# A helical minibinder for a Bacilli transposase

This site on a transposase from Bacilli, possibly a single domain of the protein, mixes two kinds of chemistry. Its helices expose valine and leucine side chains among lysines, arginines and acidic residues, so a binder must cover nonpolar surface while accommodating charges that are costly to strip of water.

Target sequence: MNEMSLKSRMVRKSYKKPTTTTDTPQKPNLMKNLDDLSGVLTTDITYIQLMNRNWVYLATVYDPEKRRVVSYGLSSEMTKEFATSVVVKALRANGKPKMIHSDMGSQYTSSLFEGTLQNAGIDQSRKGHPYDNARIESFHSLIKRELIYHEEYRTIDDVRSSVEWYVNWYNNERINSRTEWLQAA

Starting design, a 66-residue minibinder: QPEENADKALIEWTALMYKKVSGRNVSPDRREEIKKEFLAIGKKYNLDEEESKEIFDFMFELIKKQ

The structures and binding effects described here are computed, not measured, and may be mistaken. Each step alters the running best, initially the starting design, which meets the target with helices 1 and 3. Substitutions carry forward only when the variant ranks better.

## Charged positions and the helical framework

Step 1 changes aspartate 7 to tryptophan and methionine 59 to phenylalanine, and the variant ranks far worse. In the starting design, binder Asp7 forms a salt bridge with target Lys89, and binder Met59 rests against target Val88. The variant cannot be placed reliably on the target. Lost charge pairing or added bulk could be responsible, and the two substitutions cannot be separated here.

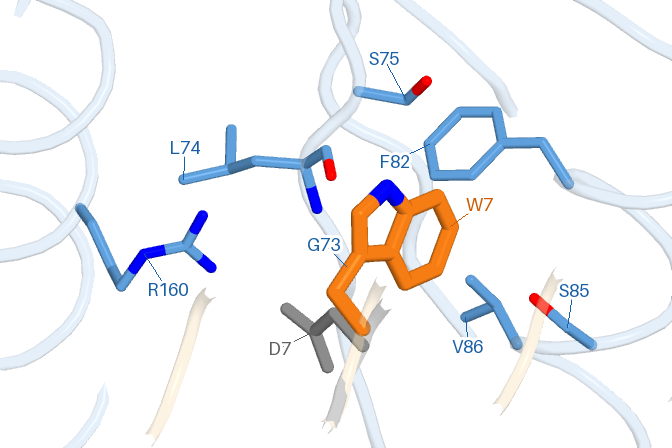
Aspartate 7 to tryptophan, overlaid on the earlier pose near target Leu74, Phe82 and Arg160, with the old side chain gray, the new one orange and target residues blue. Here and below, any dashes link polar atoms that lie close in one sampled model; the discussion ignores those that don't recur across predictions.

Step 2, glutamate 3 to glycine, leaves the ranking about the same. Binder Glu3 lies near the like charge of target Glu164, whereas glycine only grazes target Arg160. Any repulsion at this end of helix 1 seems to matter little.

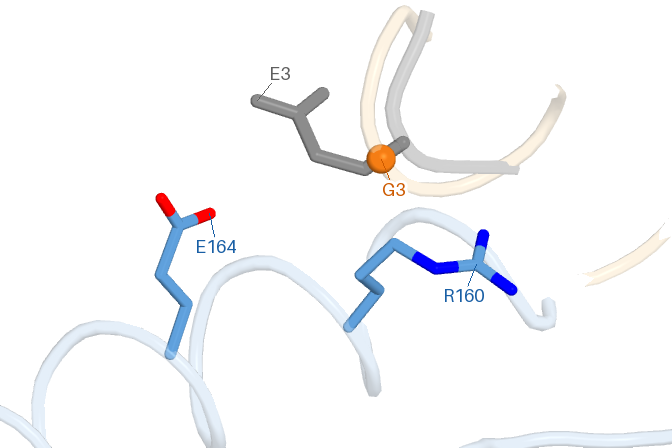
Glutamate 3 to glycine, beside target Arg160 and Glu164.

With alanine 40 to glutamate, step 3 ranks worse. The position is on binder helix 2, and neither side chain keeps a contact with the target, so the contacts do not explain the result.

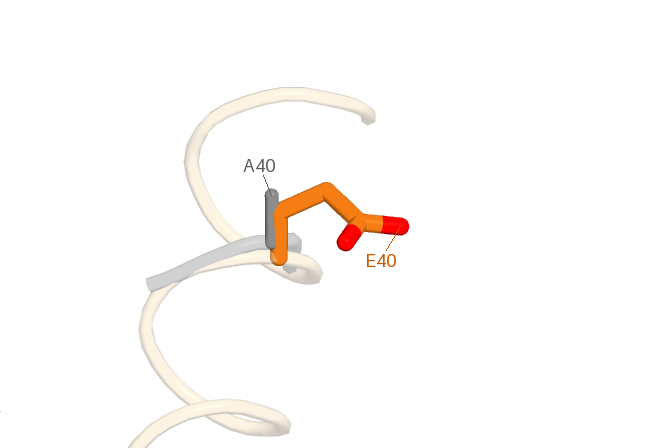
Alanine 40 to glutamate, with no target residue near enough to show.

Changing glutamate 51 to glutamine in step 4 gives a design that ranks worse. Glu51, on binder helix 3, forms a salt bridge with target Arg92, which the neutral amide hardly reaches. Binder Ile11 also loses its packing against target Phe82. Since glutamine is close to glutamate in size, the missing charge is the likely cause.

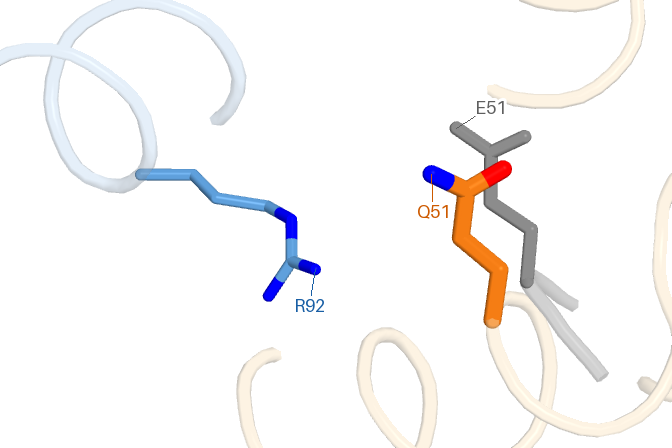
Glutamate 51 to glutamine, next to target Arg92.

## The packing faces of helices 1 and 3

Step 5 combines tyrosine 18 to leucine with phenylalanine 58 to leucine and ranks far worse. Binder Tyr18 lies against target Lys80 and Leu112 and hydrogen-bonds to Ser111, while binder Phe58 covers target Val88, Leu91 and Arg92. Without these rings, no dependable binding arrangement is predicted. Leucine may be too small for either place, but this step cannot say which.

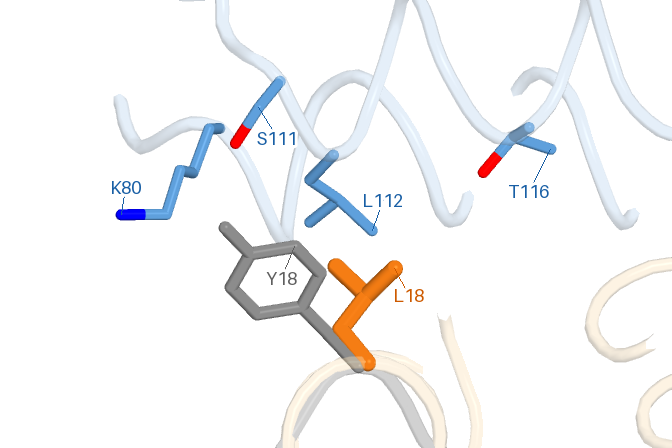
Tyrosine 18 to leucine, overlaid on the earlier pose among target Lys80, Ser111, Leu112 and Thr116.

Isoleucine 55 to tyrosine, in step 6, ranks about level with the running best. Both side chains lean on target Arg92, but the variant loses the salt bridge from binder Glu51 to that arginine. The larger ring appears to offer no net benefit.

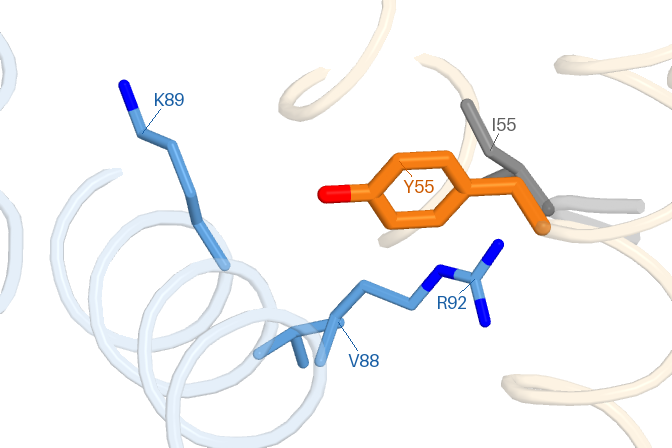
Isoleucine 55 to tyrosine, near target Val88, Lys89 and Arg92.

In step 7, threonine 14 to isoleucine and isoleucine 55 to leucine together leave the ranking essentially unchanged. Binder Thr14 touches target Glu81, Thr84 and Leu112, and isoleucine extends this to Ser85 and Val88. Binder Leu55 stays against target Arg92, while the Glu51 salt bridge is again lost. The gain and the loss may offset each other.

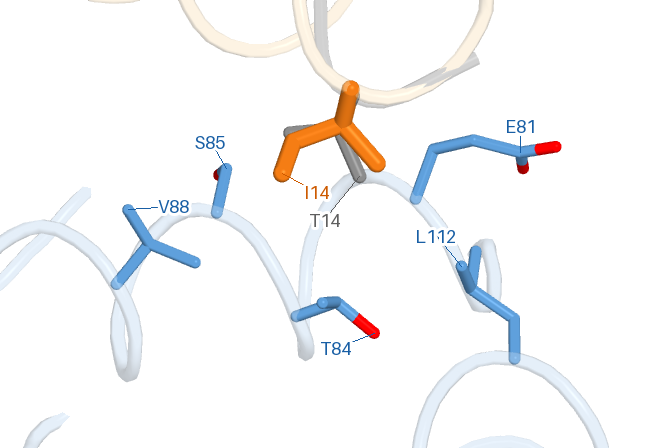
Threonine 14 to isoleucine, facing target Glu81, Thr84, Ser85, Val88 and Leu112.

Step 8 changes glutamate 3 to serine and isoleucine 11 to glutamate, and the result ranks far worse. Binder Ser3 brushes target Arg160, much as glycine does in step 2. Binder Glu11 still lies against target Phe82, and binder Thr14 gains contact with target Ser85. Although not tested alone, Glu11 is the likelier cause, since it puts a carboxylate against a nonpolar ring and near target Glu81.

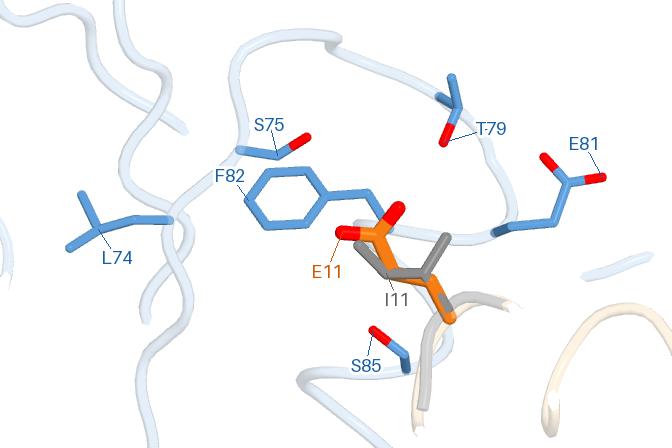
Isoleucine 11 to glutamate, near target Leu74, Glu81, Phe82 and Ser85.

## Around target Leu112

Step 9, serine 22 to leucine, ranks better. Ser22 sits in a binder loop and makes no lasting contact, whereas leucine reaches target Leu112 and Gly115. Glycine leaves an open patch on a helix surface, and covering it with a nonpolar side chain plausibly accounts for the gain. The Leu22 design becomes the running best.

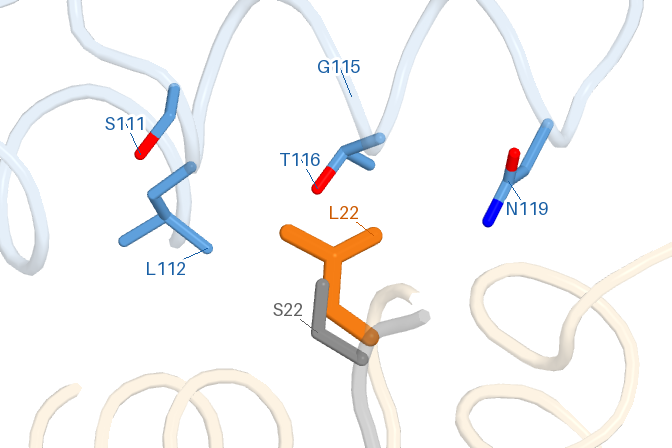
Serine 22 to leucine, beside target Leu112, Gly115 and Asn119.

The ranking hardly moves in step 10, which changes tyrosine 18 to histidine. Binder His18 keeps the packing against target Lys80 and Leu112 but lacks the hydrogen bond to Ser111, suggesting that this bond contributes little. The running best keeps Tyr18.

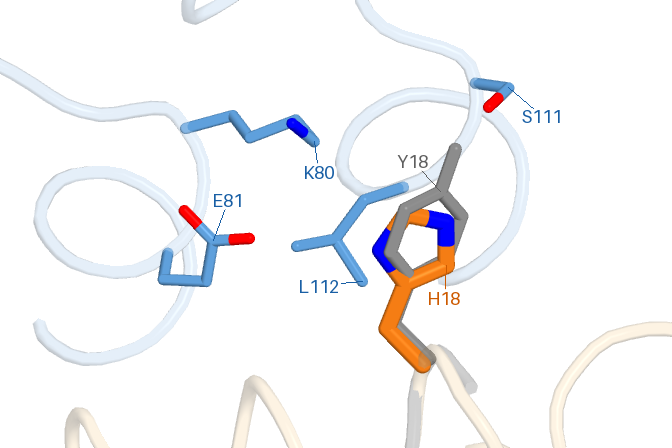
Tyrosine 18 to histidine, with target Lys80, Glu81, Ser111 and Leu112.

Step 11 tries tyrosine 18 to leucine alone, and it ranks far worse. Leucine still touches target Leu112 but loses both Lys80 and Ser111. Given that histidine is tolerated, the important feature is probably a flat ring lying along the lysine's hydrocarbon chain. This substitution could be enough to explain step 5, leaving the contribution of binder Phe58 unresolved.

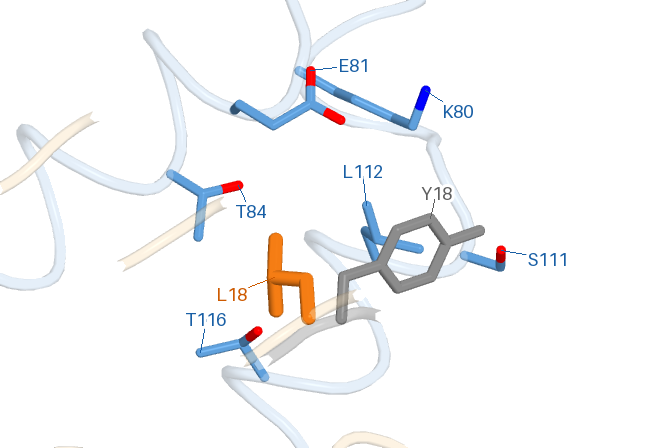
Tyrosine 18 to leucine, near target Lys80, Thr84, Ser111 and Leu112.

## The target's Val88 patch and its charged border

When step 12 changes leucine 62 to alanine, the design ranks far worse. Leu62, on binder helix 3, nestles among target Val88, Leu91, Thr116 and Ala120. The alanine variant has no well-defined position on the target, presumably because a methyl group cannot fill this largely nonpolar hollow.

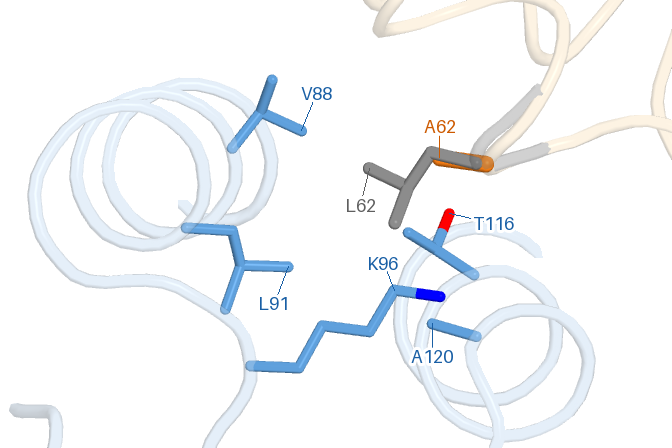
Leucine 62 to alanine, overlaid on the earlier pose among target Val88, Leu91, Thr116 and Ala120.

Step 13 pairs glutamate 3 to glycine with isoleucine 63 to phenylalanine and ranks better. Binder Gly3 removes the like charge near target Glu164 and only skims Arg160. Binder Phe63 keeps the backbone hydrogen bond to target Asn119 and adds packing against Val88 and Thr116. Because Gly3 alone makes little difference in step 2, the ring probably supplies the gain.

Other contacts shift as well. Binder Asp7 gains a hydrogen bond to the backbone of target Leu74, binder Thr14 meets target Ser85, and binder Tyr18 trades its hydrogen bond to target Ser111 for packing. Binder Glu4 loses a salt bridge to target Arg160, and binder Leu22 leaves target Leu112. Both substitutions join Leu22 in the running best.

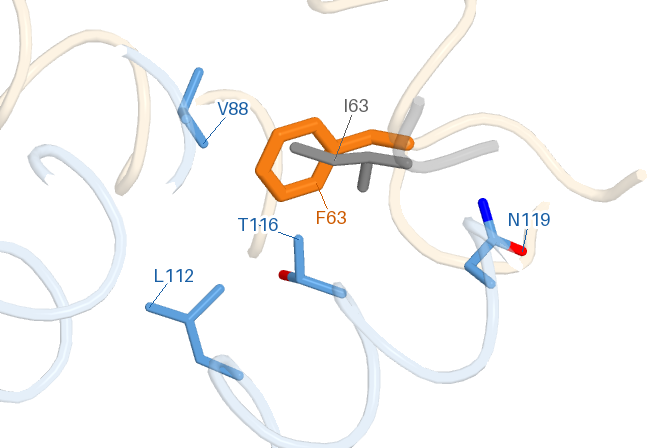
Isoleucine 63 to phenylalanine, near target Val88, Leu112, Thr116 and Asn119.

Aspartate 7 to lysine, in step 14, ranks far worse. In the running best, binder Asp7 pairs with target Lys89 and Arg160 besides bonding to the Leu74 backbone. With lysine, no trustworthy complex is predicted, likely because a positive charge now faces positive neighbors and cannot accept the hydrogen bond.

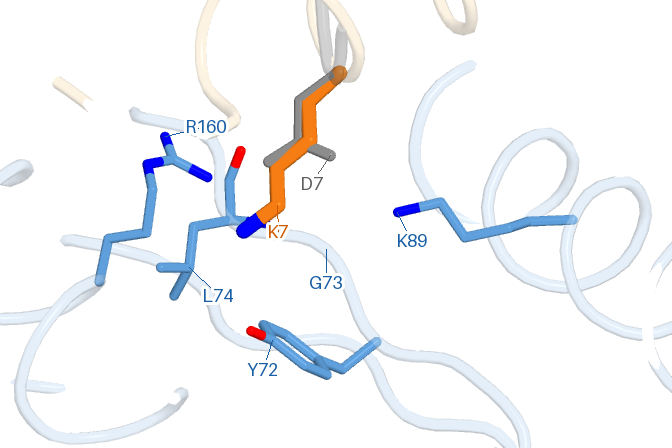
Aspartate 7 to lysine, overlaid on the earlier pose near target Leu74, Lys89 and Arg160.

Step 15 changes methionine 59 to valine and ranks about the same. Binder Met59 lies against target Val88, which the shorter valine scarcely reaches, so this contact seems dispensable. Met59 stays in the running best.

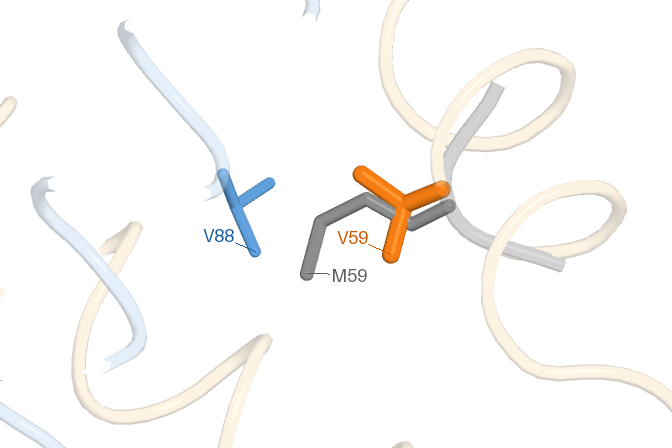
Methionine 59 to valine, beside target Val88.

In step 16, glutamate 4 to arginine and aspartate 7 to tyrosine give a variant that ranks far worse. Binder Glu4 sits near the like charge of target Asp157, which arginine could in principle complement, but tyrosine cannot make the salt bridges of binder Asp7. The variant's placement is too uncertain to assign contacts. Losing Asp7 would fit steps 1 and 14 as an explanation, though Arg4 is not tested alone.

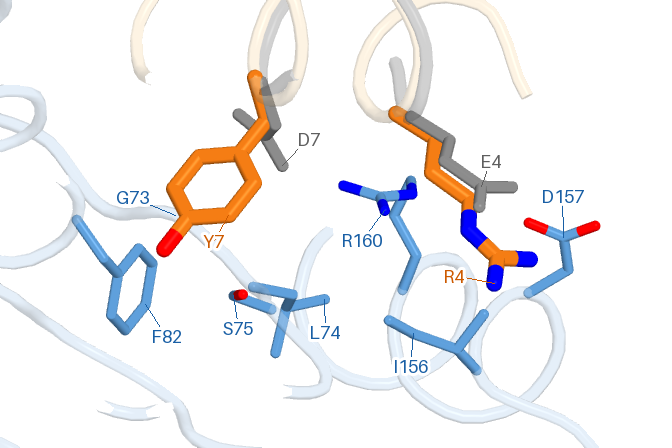
Aspartate 7 to tyrosine and glutamate 4 to arginine, overlaid on the earlier pose near target Leu74, Phe82, Asp157 and Arg160.

## The whole interface

The best design overall comes from step 13. It carries Gly3, Leu22 and Phe63 and ranks far better than the start, with a confidently predicted interface.

Final sequence: QPGENADKALIEWTALMYKKVLGRNVSPDRREEIKKEFLAIGKKYNLDEEESKEIFDFMFELFKKQ

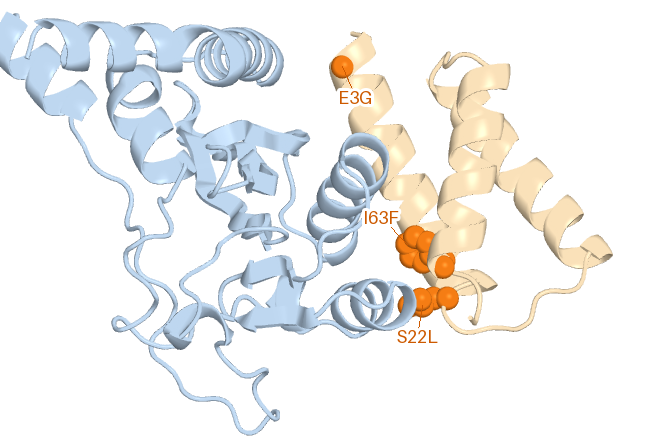
The final complex, with the target pale blue, the binder pale orange and the side chains that differ from the start as orange spheres.

The predictions favor a nonpolar binder face bordered by acids. On helix 1, they favor aspartate at position 7 for target Lys89, Arg160 and the Leu74 backbone, an aromatic ring at 18 for target Lys80 and Leu112, and probably a nonpolar residue at 11 for target Phe82. In the loop, leucine at 22 covers target Gly115. On helix 3, they favor an acid at 51 for target Arg92, leucine at 62 against target Val88 and Leu91, and probably phenylalanine at 63 over target Val88 and Thr116.

Binder positions 3, 14, 55 and 59 tolerate some variation. The predictions disfavor giving up the acid at 7 or 51, replacing the ring at 18 with leucine, shrinking Leu62, and placing glutamate at 40 or, most likely, at 11.